The starting design is a nanobody that sits against a mostly helical face of its target, a tetratricopeptide repeat protein from Vibrio. All structures here, and the effects of all sequence changes, are computed rather than measured.

Target sequence: MKRALSNKHQFWALHVVATSKQYIGDYDEATSVFIQSQAFATELYLSFSYQHLGKLYVEQGRLKEAESLFNTALNIRKKYDKPLLKASTLKALEGLNALREHGTRSADEP

Starting design: EVQLVESGGGLVQAGGSLRLSCVASGITISNSQMAWYRQPPGNERDWVATILSDQKVYADSVKGRFTVSRDNAKNTLYLQMNSLEPEDTATYYCWDQRNLIWGQGTLVTVSS

Predicted structure:
């Protein structure tokens, strides 16, 4: 039996469910559903999952995990030469670095 | 160079257990999303389990039977597989989110 939905459709359906869980503050379930969506993602679509997971961890104050996830999203978006998506991820990293700026740390570059 | 090397596969009877290991070299895995995938013979690669920080997420087909874990001191990811079924027969691959790399795979064969 052939699958009824394409991988692209399944990815975005789960992505929407995950963002809904994030919106209502169900962070554990949002994280779980974002991770599950990755089973249906192209490499480029993984960058959307990683960016949203990064945002979830920023909202929870888990900045180390968020940085790792944003950096992966950025690397994918650079690889696929997607300037608007890359700029979105760079802005997210800028915001994360501002949250950490209360120490003596220098600004990082990509 | 960055490498992931899986081991622990083999032939096991249904109902048995195996523990797979994935040793990372050239990188530190402590803050990366790590996952196990499997490819049954003649089929697509399927997601099995993911560990991110302290959260573990499993495919429905393996929930309650498989446990993913890692030992950051040994830079190693594990998959404990219990109550194995013939449908679990596959090549199992380790995946690292930070570097977007796969291991070479380790074959698990579950006989009835």
């Amino acid at each position: 039996m052939k699958r009824a939905l394409s991988n692209k459709h399944q990815f975005w359906a789960l992505h929407v469910v995950a963002t809904s869980k994030q919106y209502i503050g169900d962070y554990d379930e949002a994280t779980s559903v974002f991770i599950q969506s990755q089973a249906f993602a192209t490499e480029l679509y993984l960058s959307f999952s990683y960016q949203h997971l990064g945002k979830l961890y920023v909202e929870q104050g888990r900045l180390k995990e968020a940085e790792s996830l944003f950096n992966t999203a950025l690397n994918i978006r650079k690889k696929y030469d997607k300037p608007l998506l890359k700029a979105s991820t760079l802005k997210a990293l800028e915001g994360l670095n501002a949250l950490r700026e209360h120490g003596t740390r220098s600004a990082d570059e990509p | 160079e960055v490498q992931l090397v899986e081991s622990g596969g083999g032939l096991v009877q249904a109902g048995g257990s195996l523990r797979l290991s994935c040793v990372a070299s050239g990188i530190t895995i402590s803050n990366s999303q790590m996952a196990w995938y499997r490819q049954p013979p003649g089929n697509e690669r399927d997601w099995v389990a993911t560990i991110l920080s302290d959260q573990k997420v499993y495919a429905d087909s393996v929930k309650g039977r498989f446990t993913v874990s890692r030992d950051n001191a040994k830079n190693t990811l594990y998959l404990q597989m219990n109550s194995l079924e013939p449908e679990d027969t596959a090549t199992y691959y380790c995946w690292d989110q930070r570097n977007l790399i796969w291991g070479q795979g380790t074959l698990v064969t579950v006989s009835s």

Numbering runs sequentially along each chain and follows no antibody scheme. In CDR2, the binder's T50, L52 and V57 gather around the target's I35, with L52 also reaching the target's L53 and Y57. Binder residues S53, D54 and Q55 make polar contacts with target residues R62, E65 and D28. In CDR3, W95 and Q97 lie against the target's Y50, and Q97 and L100 meet its T72. CDR1 adds hydrogen bonds from Q33 to the target's Q38 and from the backbone of N31 to its S68, while framework residue W47 rests on the target's Q36 and A39. Each mutant is compared with the parent, meaning the best design so far.

S53R on the target: probable impairment. In the parent, this CDR2 serine hydrogen-bonds to both R62, in a target loop, and E65, on a target helix. Arginine forms a salt bridge with E65 but also brings its positive charge up against R62. Repulsion between the arginines, along with the loss of the serine's hydrogen bonds, may outweigh the new bridge. The starting design remains the parent.

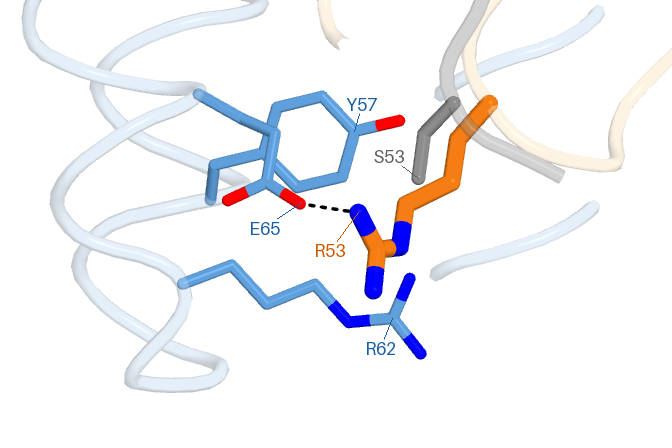
S53R beside target residues Y57, R62 and E65, with the old side chain in gray, the new one in orange and the target's residues in blue. In every panel, a dashed line is a polar contact in that particular model; the text goes by what most predictions agree on, which may be fewer bonds.

Assessed R98W. Predicted verdict: loss. The CDR3 arginine only grazes the target's S68 and T72, whereas tryptophan lies against Y50, S68, L69 and T72. That looks like a better fit locally, but CDR2 gives up contacts: L52 leaves the target's Y57, S53 loses its hydrogen bond to R62, and Q55 loses its bond to the D28 backbone. The large, rigid ring may be accommodated only by shifting the binder. The swap is dropped.

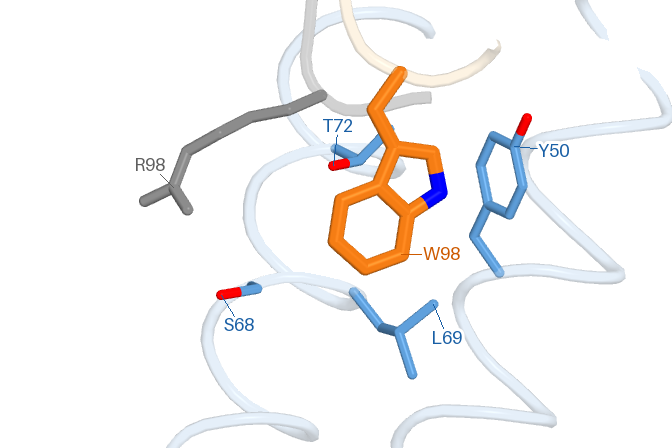
R98W with target residues Y50, S68, L69 and T72.

Expected effect on affinity, Q55H with L100K: strongly detrimental. In CDR2, histidine does much what glutamine did, hydrogen-bonding to the target's D28 and resting on T31. In CDR3, lysine trades leucine's packing on the target's T72 and I76 for a salt bridge with E43. Elsewhere, the binder's S53 loses its hydrogen bond to R62, and Q97 loses its bonds to T72 and the S68 backbone. A surface salt bridge may be poor compensation for all this, though the blame cannot be assigned to either swap alone. Neither is kept.

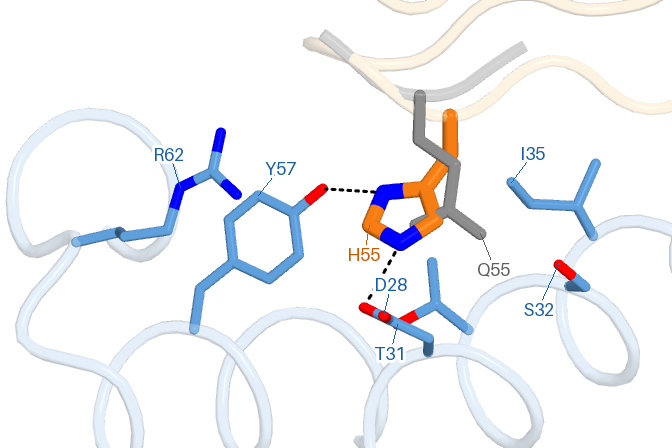
Q55H, one swap of the pair, with nearby target residues including D28, T31 and S32.

Modelled the S53F variant; verdict beneficial. The serine's hydrogen bonds to the target's R62 and E65 give way to a ring that packs against Y57, E65 and L69. The mutant comes out ahead even though the binder's Q97 loses its bond to the S68 backbone and L100 comes off T72. Despite the charged residues nearby, this site seems to reward covering the target's tyrosine and leucine with an uncharged, hydrophobic surface. The S53F mutant becomes the parent.

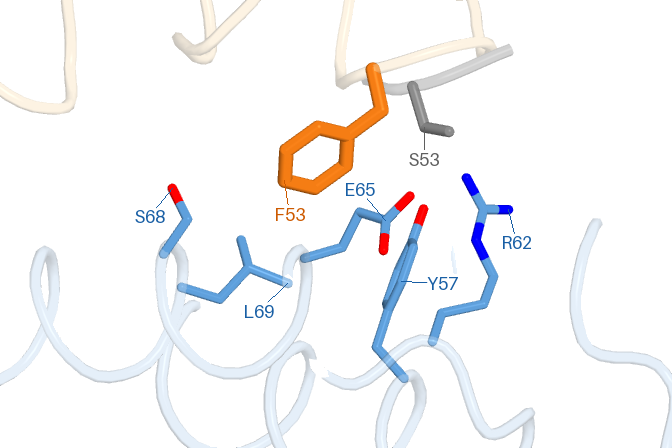
S53F among target residues Y57, R62, E65, S68 and L69.

Within the binder, the Q55V change is predicted to decrease affinity for the target sharply. The CDR2 glutamine hydrogen-bonds to the target's D28 and leans on T31. Valine retains the T31 contact, but its side chain cannot form hydrogen bonds. The binder's L52 does pick up the target's L69, and V57 picks up Q36. Losing the D28 bond may be costly in this parent, although the contacts hardly account for so large a drop. The parent is unchanged.

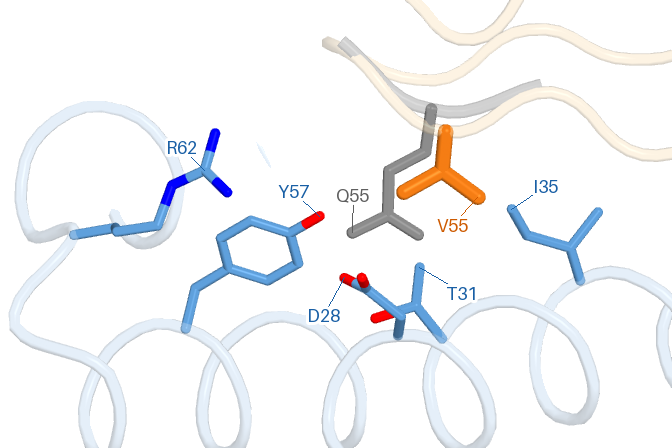
Q55V with nearby target residues including D28, T31 and I35.

N31S on the target: probable wash. In the current parent this CDR1 asparagine has no consistent contact with the target, and serine only brushes the target's S68. Exchanging one small polar side chain for another at the rim of the interface plausibly changes little. N31 stays.

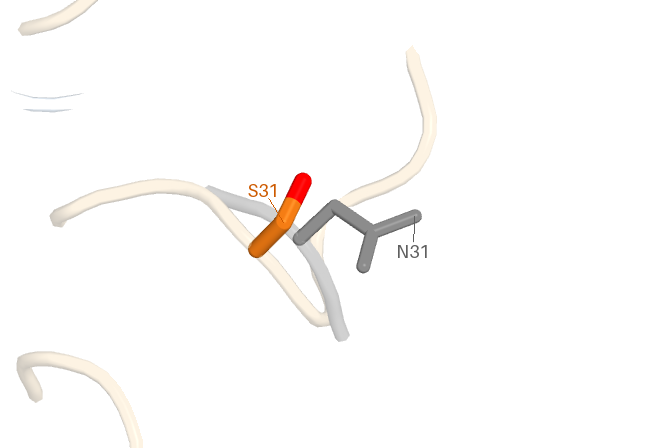
N31S, with no target residue close enough to be drawn.

Assessed Q55V together with R98M. Predicted verdict: gain. Valine again gives up the hydrogen bond to the target's D28, but now nestles against D28, T31 and S32. In CDR3, an arginine that only skimmed the target's T72 and N75 becomes a methionine lying on Y50 and T72. The binder's L52 gains the target's L69, while framework residue W47 lifts off Q36 and A39.

Q55V alone did much worse on this same parent, so adding R98M is what turns the result around. Methionine is hydrophobic but slimmer and more flexible than the tryptophan tried earlier, which may let it fill the space without straining the rest of the interface. Whether valine helps or is simply tolerated is not settled by this pair. Both swaps join S53F in the new parent.

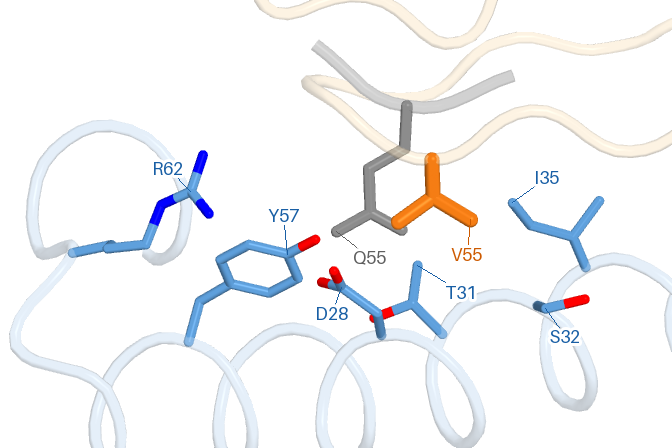
Q55V, made here alongside R98M, with nearby target residues including D28, T31 and S32.

Expected effect on affinity, F53N with M98W: strongly detrimental. In the parent, F53 in CDR2 covers the target's Y57, E65 and L69, and M98 in CDR3 covers Y50 and T72. The mutant cannot be placed on the target with confidence, so it has no new contacts to read. Asparagine removes a hydrophobic ring, and tryptophan adds bulk where it was unfavorable before. Either or both could be responsible, and the pair is discarded.

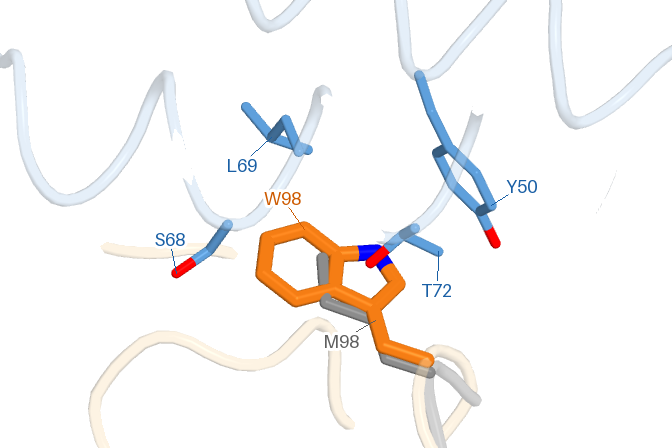
M98W, made here alongside F53N, with target residues Y50, S68, L69 and T72.

Modelled the Q97E variant; verdict strongly detrimental. By this stage the CDR3 glutamine hydrogen-bonds to the target's Q38 and Y50. With glutamate, no reliable binding arrangement emerges. The two side chains are nearly the same shape, but an amide can both donate and accept hydrogen bonds, while a carboxylate only accepts them and is costly to shield from water. The site probably needs the donor, the neutrality or both. Q97 is retained.

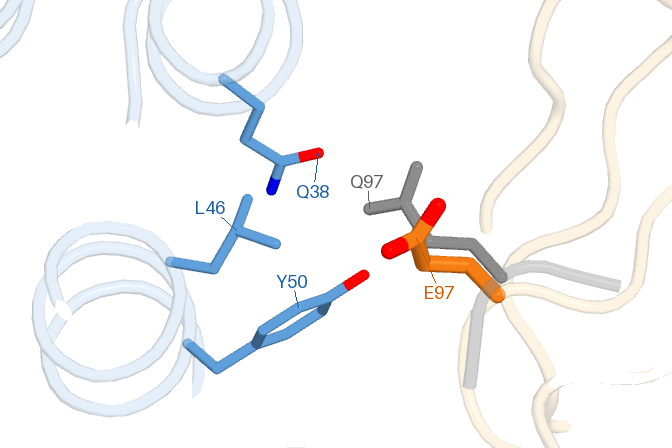
Q97E with target residues Q38, L46 and Y50.

Within the binder, the V57L change is not expected to alter affinity for the target appreciably. Valine and leucine at this CDR2 position touch the same stretch of target helix: S32, I35 and Q36. There appears to be room for a slightly larger aliphatic side chain, but nothing more for it to reach. The parent keeps V57.

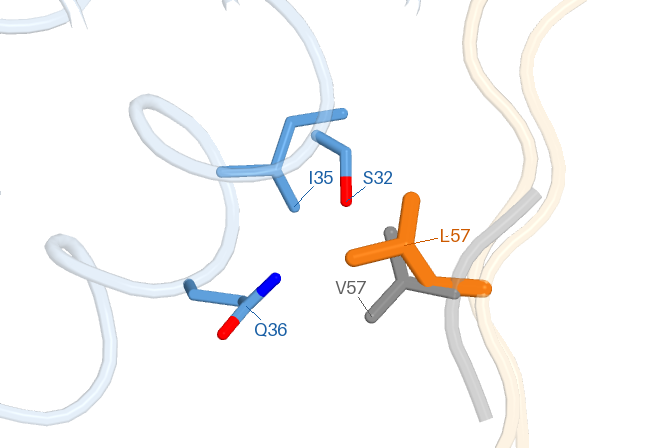
V57L against target residues S32, I35 and Q36.

D54Y on the target: probable improvement. The CDR2 aspartate forms a salt bridge with the target's R62, and the tyrosine that replaces it makes only glancing contact with that arginine. The contacts do not explain the gain. An exposed salt bridge can be worth little, since both charges are already well solvated by water, and this one is evidently dispensable in the prediction. D54Y is carried forward into the parent.

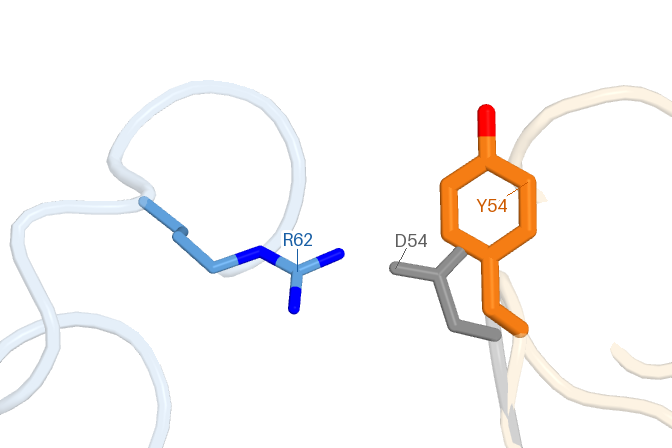
D54Y beside target residue R62.

Assessed L52Y. Predicted verdict: heavy loss. The leucine sits in the middle of the CDR2 contact, against the target's hydrophobic I35, L53 and L69. With tyrosine, the position of the binder on the target becomes uncertain. A likely reading is that this space suits a compact aliphatic group and cannot take a longer, rigid ring tipped with a hydroxyl. L52 stays.

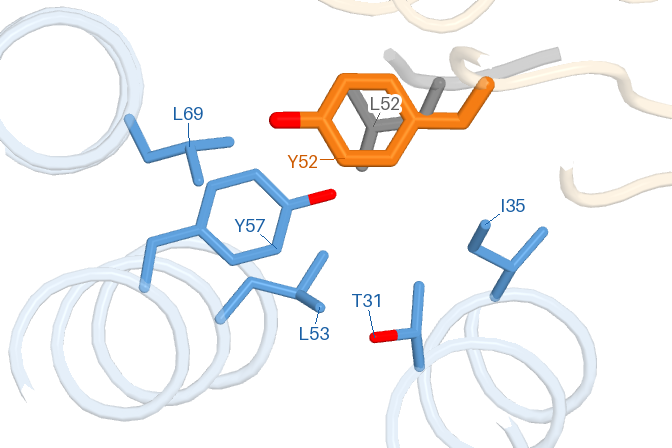
L52Y among target residues T31, I35, L53, Y57 and L69.

Expected effect on affinity, F53I: strongly detrimental. The parent's ring spans the target's Y57, E65 and L69, and the isoleucine mutant yields no trustworthy complex. Hydrophobicity alone therefore seems insufficient at this CDR2 position. Isoleucine is shorter and branches next to the backbone, so it may fit the loop poorly or fail to reproduce the flat face of phenylalanine. The swap is not kept.

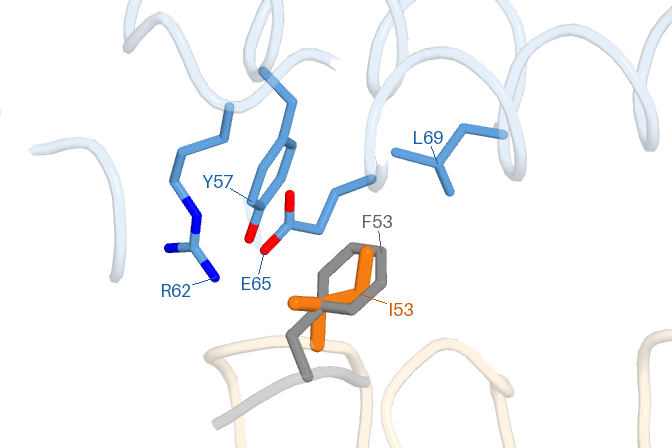
F53I, laid onto the earlier design's pose, with target residues Y57, R62, E65 and L69.

Modelled the M98R variant; verdict strongly detrimental. Restoring the original CDR3 arginine replaces methionine's packing on the target's Y50 and T72 with light touches on S68, N71 and T72. The binder's Q97 also loses its hydrogen bonds to Q38 and Y50, although it and Q33 now rest against Y50. This reversal isolates position 98 and supports methionine as a major contributor in a binder carrying V55, perhaps partly because it keeps its neighbor Q97 in place. M98 remains.

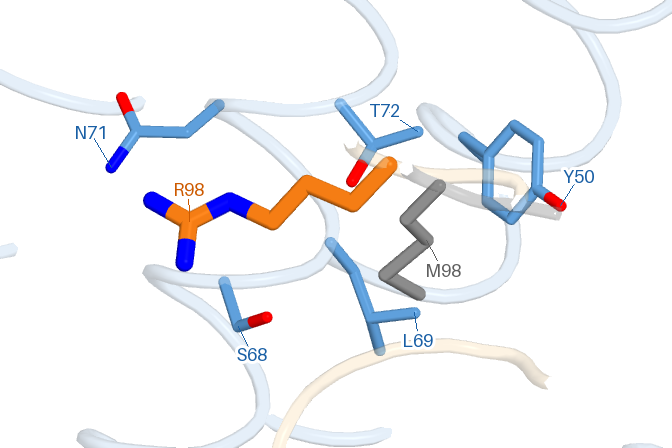
M98R with target residues Y50, S68, L69, N71 and T72.

Within the binder, the F53E change is predicted to decrease affinity for the target greatly. The CDR2 ring's contacts with the target's Y57, E65 and L69 are given up, and no dependable pose takes their place. Glutamate could in principle pair with the target's R62, but it would also sit near the like-charged E65 and offer little to the hydrophobic L69. Both charges have now fared poorly at this position. The parent keeps F53.

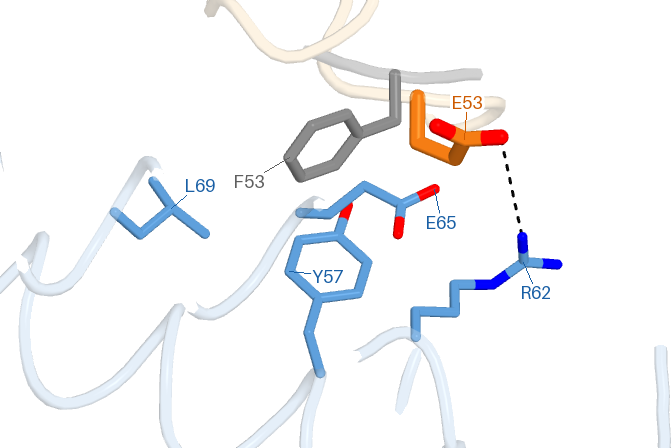
F53E with target residues Y57, R62, E65 and L69.

V55N on the target: probable impairment. The CDR2 valine fits against the target's D28, T31 and S32. Asparagine stays on T31 and forms a hydrogen bond to S32, but no longer packs on D28. Elsewhere, the binder's Q33 gains packing on the target's Y50. In this parent, close nonpolar contact seems to be worth more than the added hydrogen bond. Valine's poor showing in a parent with R98 suggests that the preference here depends on the rest of the binder. V55 is kept.

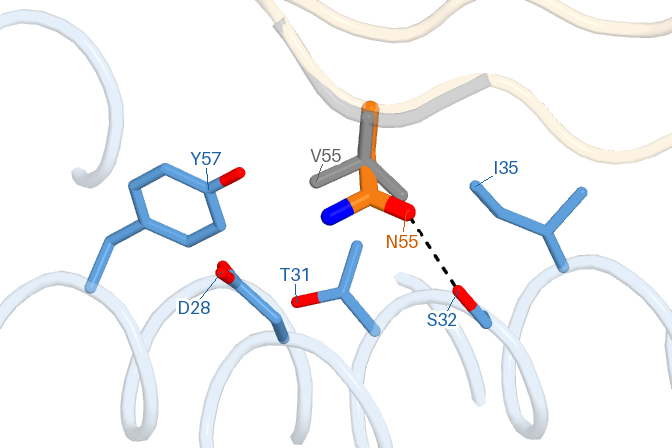
V55N with nearby target residues including D28, T31 and S32.

The best design overall carries S53F, D54Y, Q55V and R98M. It is predicted to bind far better than the starting design, and its interface is modelled with confidence.

Final design: EVQLVESGGGLVQAGGSLRLSCVASGITISNSQMAWYRQPPGNERDWVATILFYVKVYADSVKGRFTVSRDNAKNTLYLQMNSLEPEDTATYYCWDQMNLIWGQGTLVTVSS

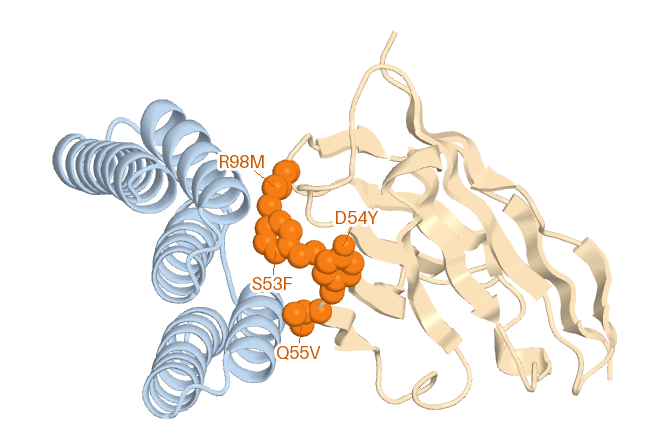
The whole final complex, with the target in pale blue, the binder in pale orange and the side chains that differ from the start as orange spheres.

The predictions favor a binder that covers this helical face with a well-fitted, largely hydrophobic CDR2. That means a leucine-sized side chain at binder position 52 against the target's I35, L53 and L69, and phenylalanine at 53 across the target's Y57, E65 and L69. Valine and leucine serve about equally at 57. Valine suits 55 when methionine is present at 98, and tyrosine is preferred to aspartate at 54, for reasons the contacts leave open. In CDR3, the predictions favor a neutral amide at 97 to hydrogen-bond with the target's Q38 and Y50, partners it shares with the binder's Q33, and a flexible hydrophobic side chain at 98 lying on Y50 and T72.

They disfavor either charge or isoleucine at binder position 53, tyrosine at 52, a negative charge at 97, and tryptophan or a return to arginine at 98. Neither mutant that gained a salt bridge came out ahead, so on this target the predictions favor a close fit of shape over added charge pairs.